# Designing a minibinder against Cas2

Target, the CRISPR-associated endoribonuclease Cas2 from Neisseriaceae: MRWLIAYDIADTARLQRAYRILCNHALPLQNSVFLLAGSAEDYRQCLDELLPKLHSKQDDLRIYPLPGGGFSRSLGKDGMPEGVYLALPE

Starting binder, 91 residues: GIIIVVKPTIFIGNTAINFILIVIDGKTYPAVLILTLDKDKNVIMATLVWEDDDGNIVIVKEGDTKDYKFELLSKEVIDNDTIYRFRLTKK

A model of the two together, with the target as the first chain:
Amino acid sequence: MRWLIAYDIADTARLQRAYRILCNHALPLQNSVFLLAGSAEDYRQCLDELLPKLHSKQDDLRIYPLPGGGFSRSLGKDGMPEGVYLALPE
Amino acid sequence: GIIIVVKPTIFIGNTAINFILIVIDGKTYPAVLILTLDKDKNVIMATLVWEDDDGNIVIVKEGDTKDYKFELLSKEVIDNDTIYRFRLTKK
Repeated sequence: MRWLIAYDIADTARLQRAYRILCNHALPLQNSVFLLAGSAEDYRQCLDELLPKLHSKQDDLRIYPLPGGGFSRSLGKDGMPEGVYLALPE
Repeated sequence: GIIIVVKPTIFIGNTAINFILIVIDGKTYPAVLILTLDKDKNVIMATLVWEDDDGNIVIVKEGDTKDYKFELLSKEVIDNDTIYRFRLTKK
């Protein structure tokens, strides 16, 4: 199973702490975006460490399950973010 | 190669996240295009991620690598929407 973890953390100290935590659980893709690959337990362990370090009103954390054999999400407003486009061959 | 056209609607900070479908060797894959944007909506960094048929995560950053070339072609503003075009070429 795989999750995309994206964040916007207002405080520099909290940002640095979140980065250190996420590096122990996931692969950095680019600034403030990580890929977590593993079991549901791996995901839970990451969140149990990360969430207490965030500010519930100042920080934004978003986690998207990625399509794969272990789960799928429908396209739509409630289950999937908007903006899906089909890329076509030249 | 394939042409990827996105109109980002999901933003967290200066990051735009786009869930798309790509076609590689005649097969369609769910993919994620992650953009870091500056204040003028110019692309600072772009990363494309999908899962291949063997279950491996493929991560392609904007640039020219051994296996792929991924390049920004244009930024276009239409009716207050910003539209980005990319080309992905498998080598």

The site lay mainly on the target's strands. Nonpolar L4, A6, L29, V33, L35 and Y64 offered packing surface, Q30 and N31 offered hydrogen bonds, and R2, D8, D60 and R62 carried charge. The binder met this face with its own strands, while its N-terminal residues paired with the backbone of the target's tail.

All structures and binding outcomes here are predictions, with no affinity measurements behind them. Each step was compared with the baseline, the best design up to that point.

## Step 1. I10W + T36N

When I10W + T36N was modeled, the complex was strongly destabilized. In binder strand 2, I10 had only grazed target R62 and Y64, whereas tryptophan packed against Y64, G79, M80 and P81. In strand 4, asparagine lost the hydrogen bond from T36 to target Q30. The extra packing brought no net benefit, although either mutation could have caused the decline.

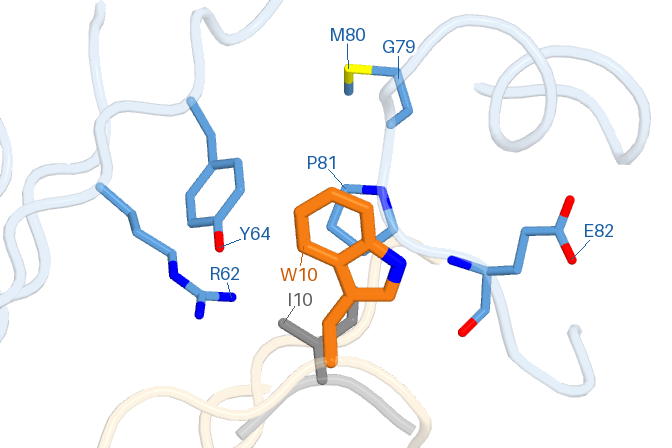
I10W near target R62, Y64, M80 and P81, with the old side chain gray, the new one orange and target residues blue. The close-ups each come from a single predicted structure, whose polar contacts are dashed; only those that persist from model to model count as bonds in the text.

## Step 2. T36E

Our model estimated that T36E boosted binding. Threonine had hydrogen-bonded to target Q30, and glutamate bonded to N31 instead. Its longer reach and two acceptor oxygens probably suited that loop amide. The variant became the baseline.

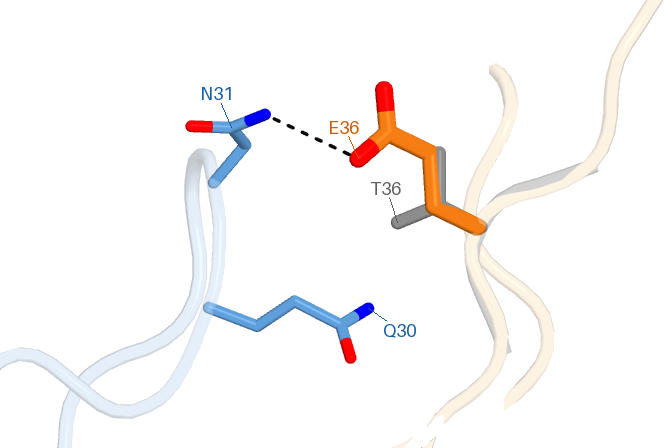
T36E beside target Q30 and N31.

## Step 3. P30M

With P30M engineered in, the binder was predicted to be a looser partner. Both side chains packed against target P67 from strand 4, so the contacts did not explain the loss. Proline's rigid ring may have held the local shape better. P30 stayed.

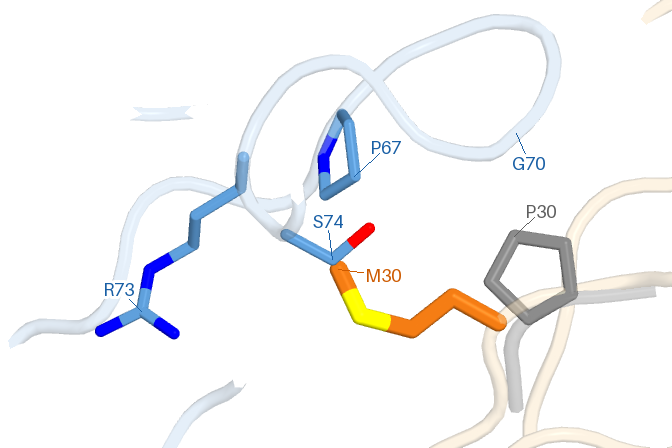
P30M beside target P67.

## Step 4. I2F + I12K

The short version for I2F + I12K: much worse predicted binding. No reliable complex emerged. Binder I2 had only brushed target A87 and L88, but I12, in strand 2, had nestled against A6, Y7, D8, D60 and R62. Placing a charge in that close-packed spot was the more plausible cause, though this pair could not prove it.

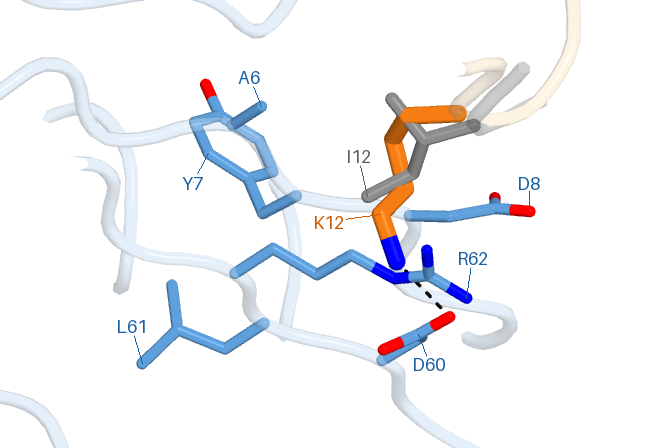
I12K among target A6, Y7, D8, D60 and R62.

## Step 5. K7V

Judged against the baseline, the K7V variant's predicted hold was neither firmer nor looser. This binder loop position traded a glancing contact with target Y85 for one with G83, and a few contacts shifted elsewhere. It appeared to contribute little, and K7 was retained.

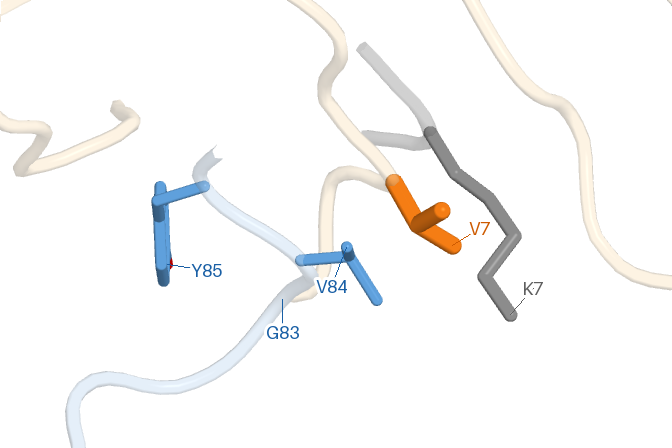
K7V near target G83, V84 and Y85.

## Step 6. E36D + E51R

When E36D + E51R was modeled, the complex was severely destabilized and could not be placed with confidence. Binder E36 had bonded to target N31, which the shorter aspartate might not reach. E51, in strand 5, had formed a salt bridge with target R2, which arginine would be expected to repel. Neither mutation was kept.

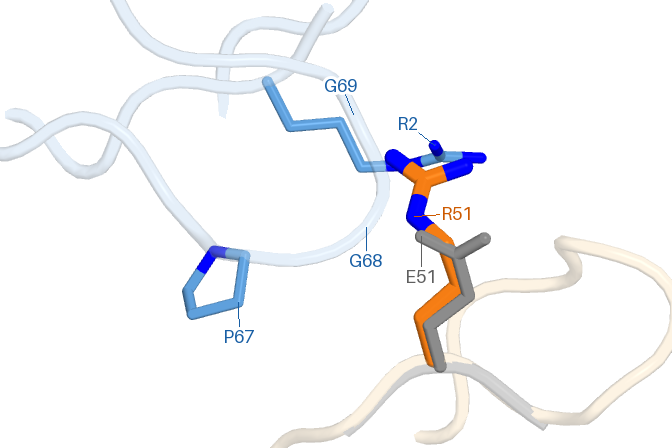
E51R near target R2, with the variant laid onto the earlier design's pose.

## Step 7. G55D + N56E

Our model estimated that G55D + N56E strengthened binding. In strand 6, aspartate preserved the backbone hydrogen bond from G55 to target R2 and added a salt bridge. N56 had made no steady contact, and glutamate only skimmed R2. More negative charge around this arginine was the likely benefit, though the two mutations were not separated. Both entered the baseline.

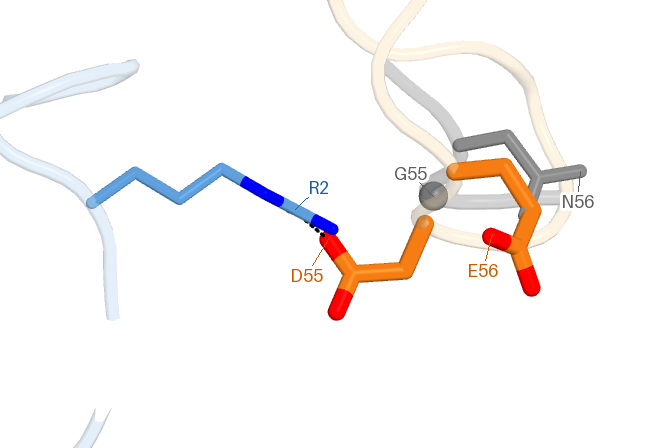
G55D + N56E beside target R2.

## Step 8. L35N

With L35N introduced, the binder was predicted to be an essentially unchanged partner. Old and new side chains in strand 4 both made only marginal contact with target Q30, so the switch from nonpolar to polar apparently mattered little. The baseline kept its leucine.

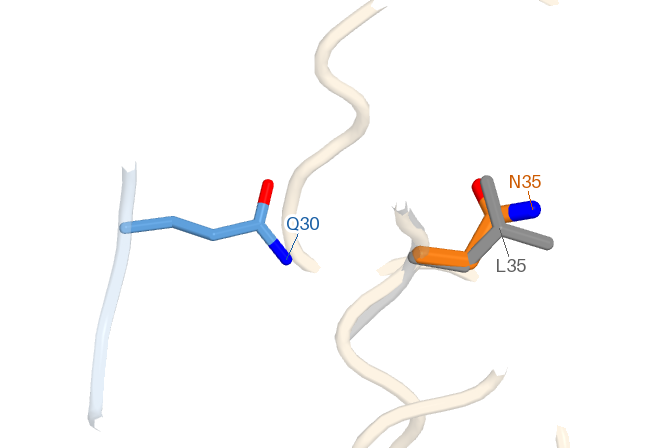
L35N near target Q30.

## Step 9. I3T + F19L + L21N + E36T

For I3T + F19L + L21N + E36T, the short version was worse predicted binding. Binder positions 3 and 21 kept their backbone hydrogen bonds to the target's tail, but T3 no longer packed against E90. In strand 3, leucine gave up the packing of F19 on target Y64. E36T exchanged the bond to target N31 for the original one to Q30, undoing step 2, which probably contributed. The set was discarded.

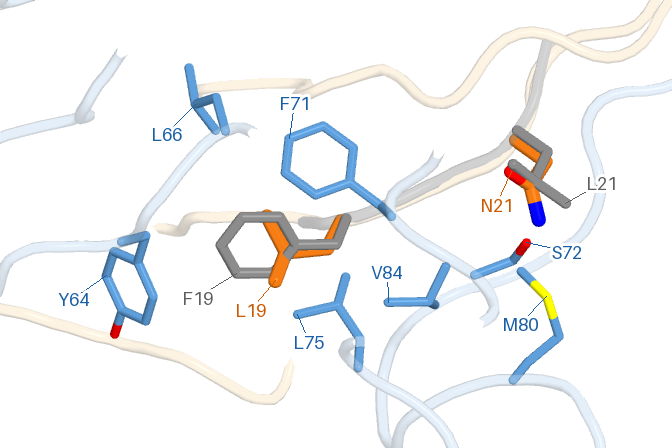
F19L + L21N near target Y64, F71 and V84.

## Step 10. F19I + E51Y

Against the baseline, the F19I + E51Y variant's computed hold was far looser. Isoleucine packed on target F71 in place of Y64. Tyrosine still packed on target R2 and hydrogen-bonded to it, but could not supply the salt bridge. Binder I34, E36 and I57 also lost packing. New contacts with target L66 and S72 evidently did not compensate, and the baseline stood.

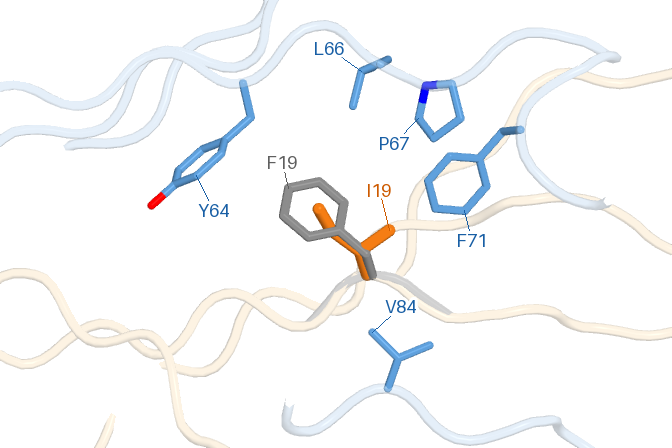
F19I near target Y64 and F71.

## Step 11. I12R

When I12R was modeled, the complex was greatly destabilized, leaving no dependable binding mode. This isolated the position changed in step 4. Target D8 and D60 might seem to invite a cation, but isoleucine had also packed against A6, Y7 and the positively charged R62. The spot seemed to need a compact nonpolar side chain more than a charge partner. I12 stayed.

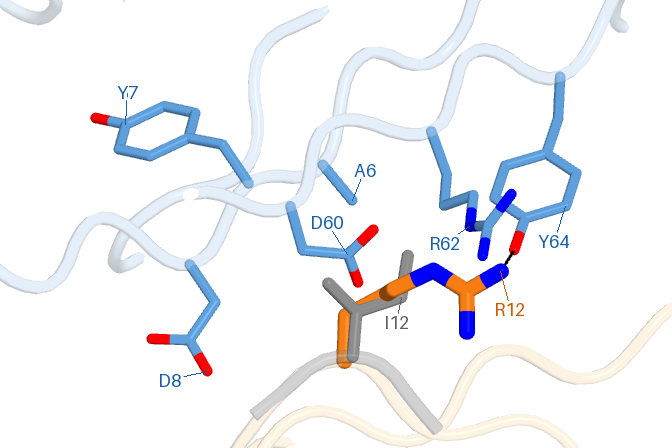
I12R among target A6, Y7, D8, D60 and R62.

## Step 12. T9Q + I12W + I34N + E51W

Our model estimated that T9Q + I12W + I34N + E51W sharply diminished binding, and it found no convincing arrangement. In the baseline, T9 had bonded to the backbone of target E82, I34 had packed on L4, Q30 and V33, and E51 had paired with R2. Tryptophan may have been too bulky at 12, asparagine too polar at 34, and the charge at 51 was gone. Their effects could not be separated, and none was kept.

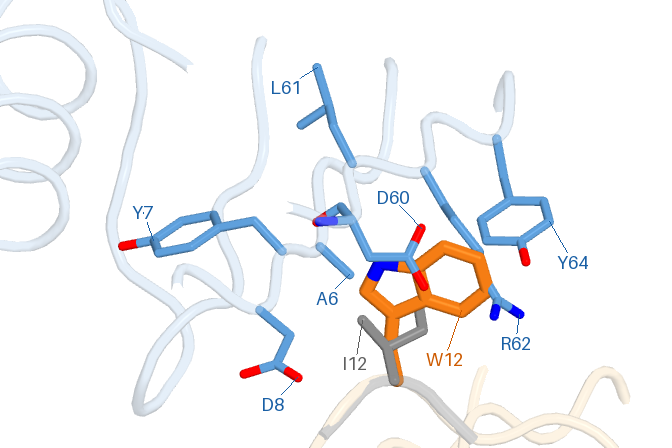
I12W near target A6, D8, D60 and R62, with the variant laid onto the earlier design's pose.

## Step 13. P30G + T47P + E56M + R87E

Once P30G + T47P + E56M + R87E was built in, the binder was predicted to be a much looser partner. Glycine lost the packing on target P67 and F71. Proline, poorly suited to a strand, rested on target Q30 without the hydrogen bond of T47. M56 still only skimmed target R2, and R87E removed a salt bridge to target E90. The binder shifted position, and the variant was dropped.

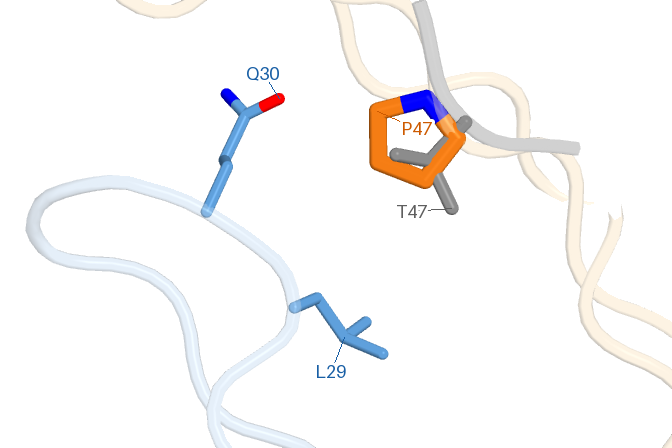
T47P beside target L29 and Q30.

## Step 14. F11H + L21N + M45E + I57D

In short, F11H + L21N + M45E + I57D was predicted to bind better. In strand 6, aspartate kept the packing of I57 on target R2 and L35 and added a salt bridge to R2. H11 retained the backbone hydrogen bond to target R62, while E45 gave up methionine's packing on Q30.

The binder shifted, bringing its V49 onto target L29 and losing the backbone bonds from positions 3 and 21 to the target's tail. That pairing therefore seemed dispensable. The salt bridge was a plausible source of the gain, but no variant isolated it. All four mutations entered the baseline.

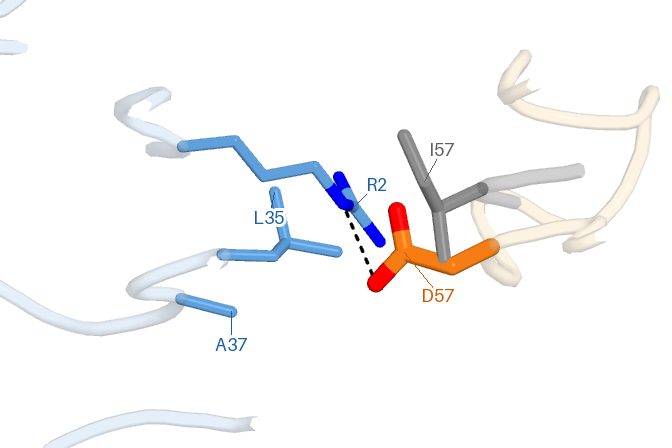
I57D beside target R2, L35 and A37.

## Step 15. F19K + A46E + D57S + K61M

Compared with the baseline, the F19K + A46E + D57S + K61M variant's predicted hold was far looser, with no trustworthy complex. The mutations removed the ring that had packed on target Y64 and G68, the charge of D57 beside R2, and the amine of K61, which had bonded to the backbone of target L29. Binder A46 had hardly met Q30. Any of these changes could have contributed, and none was adopted.

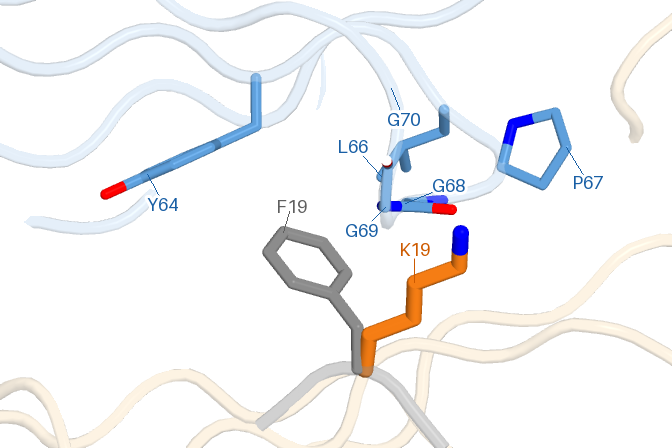
F19K near target Y64 and G68, with the variant laid onto the earlier design's pose.

## Step 16. F19H + T47F

When F19H + T47F was modeled, the complex was heavily destabilized and its geometry became uncertain. Histidine offered a smaller, more polar ring where F19 had met target Y64 and G68. Phenylalanine at 47 added bulk and had no hydroxyl to bond with target Q30. Either could have spoiled the fit, and the baseline was unchanged.

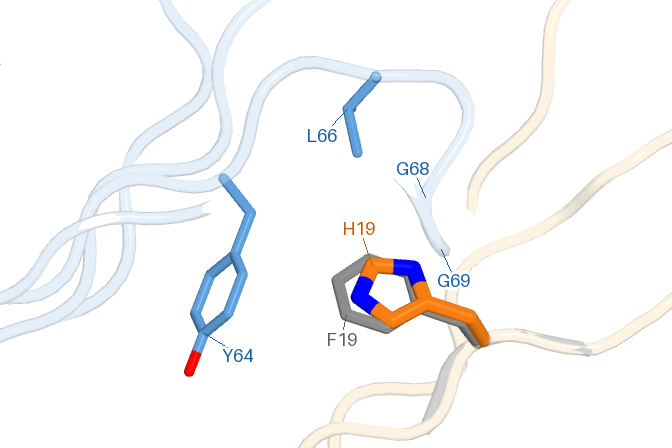
F19H near target Y64 and G68, with the variant laid onto the earlier design's pose.

## Step 17. K7R + H11K + T47K + D57L

Our model estimated that K7R + H11K + T47K + D57L greatly weakened binding. Leucine still packed on target R2 and L35 but lacked the salt bridge. K11 lost the backbone bond to target R62, and K47 bonded to the backbone of L29 in place of Q30. As the binder shifted, V49 and K61 lost their contacts with target L29. R7 gained a backbone bond to target V84 and other tail contacts returned, apparently to little benefit. The set was rejected.

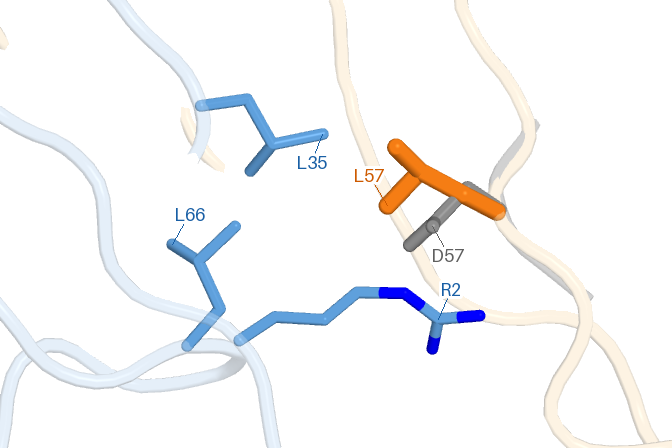
D57L near target R2 and L35, with the old binder laid onto the new pose.

## Step 18. T15F + F19Y

With T15F + F19Y engineered in, the binder was predicted to be a far looser partner. In strand 3, T15 had only brushed target Q30, N31 and V33, whereas phenylalanine packed on Q30, S32 and V33. Y19 kept the contacts with target Y64 and G68. However, the binder shifted, losing the bond from its E36 to N31 and the packing of its V49 on L29. Added bulk at either position may have displaced it, and neither mutation was kept.

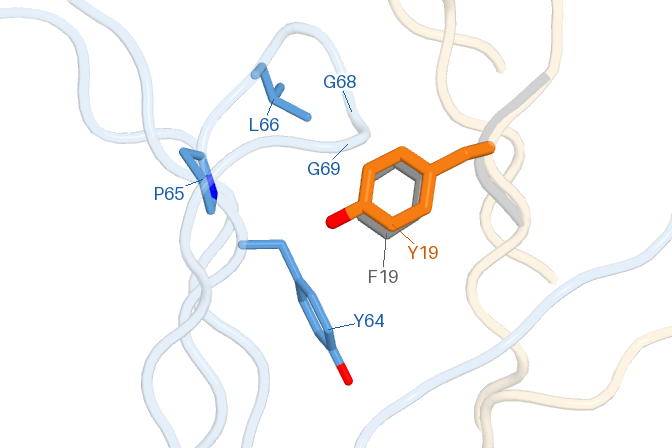
F19Y near target Y64 and G68, with the old binder laid onto the new pose.

## The resulting design

The best design came from step 14 and carried F11H + L21N + T36E + M45E + G55D + N56E + I57D. It was predicted to bind far better than the starting binder, with a confidently modeled interface.

Its sequence: GIIIVVKPTIHIGNTAINFINIVIDGKTYPAVLILELDKDKNVIEATLVWEDDDDEDVIVKEGDTKDYKFELLSKEVIDNDTIYRFRLTKK

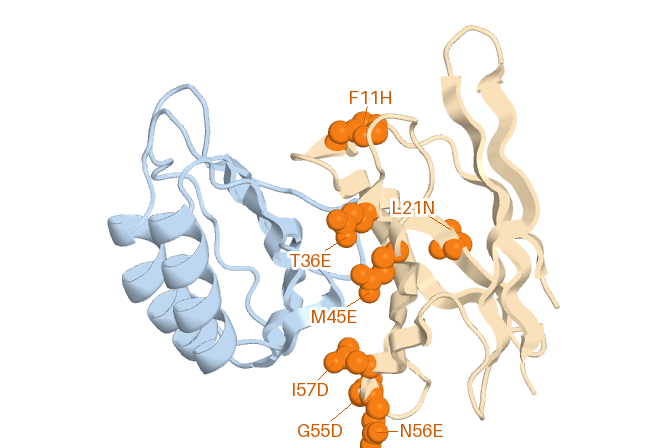
The final complex, with the target pale blue, the binder pale orange and side chains that differ from the start shown as orange spheres.

## What this target wants

The predictions favored a nonpolar center with well-placed polar partners around it. Binder I12 had the clearest requirement, a compact hydrophobic side chain against target A6, Y7, D8, D60 and R62. I17 and I34 covered target L4, V49 and I59 covered L29, and rigid P30 was preferred to methionine against P67. Phenylalanine appeared to suit position 19, beside target Y64, although its replacements were only tried alongside other mutations.

Target R2 favored acidic neighbors, with E51 and D57 forming the final salt bridges and D55 and E56 arriving together in a variant predicted to bind better. Glutamate at 36 reached target N31. The small hydroxyl side chain of T47 bonded to Q30, K61 to the backbone of L29, and the backbone of H11 to R62.

The predictions argued against long basic side chains at 12 and, less directly, against bulk there, removing acids near target R2, or replacing T47. Binder positions 7 and 35 tolerated the changes tried. Extra packing from large aromatics, or renewed contact with the target's tail, did not rescue variants that lost established contacts.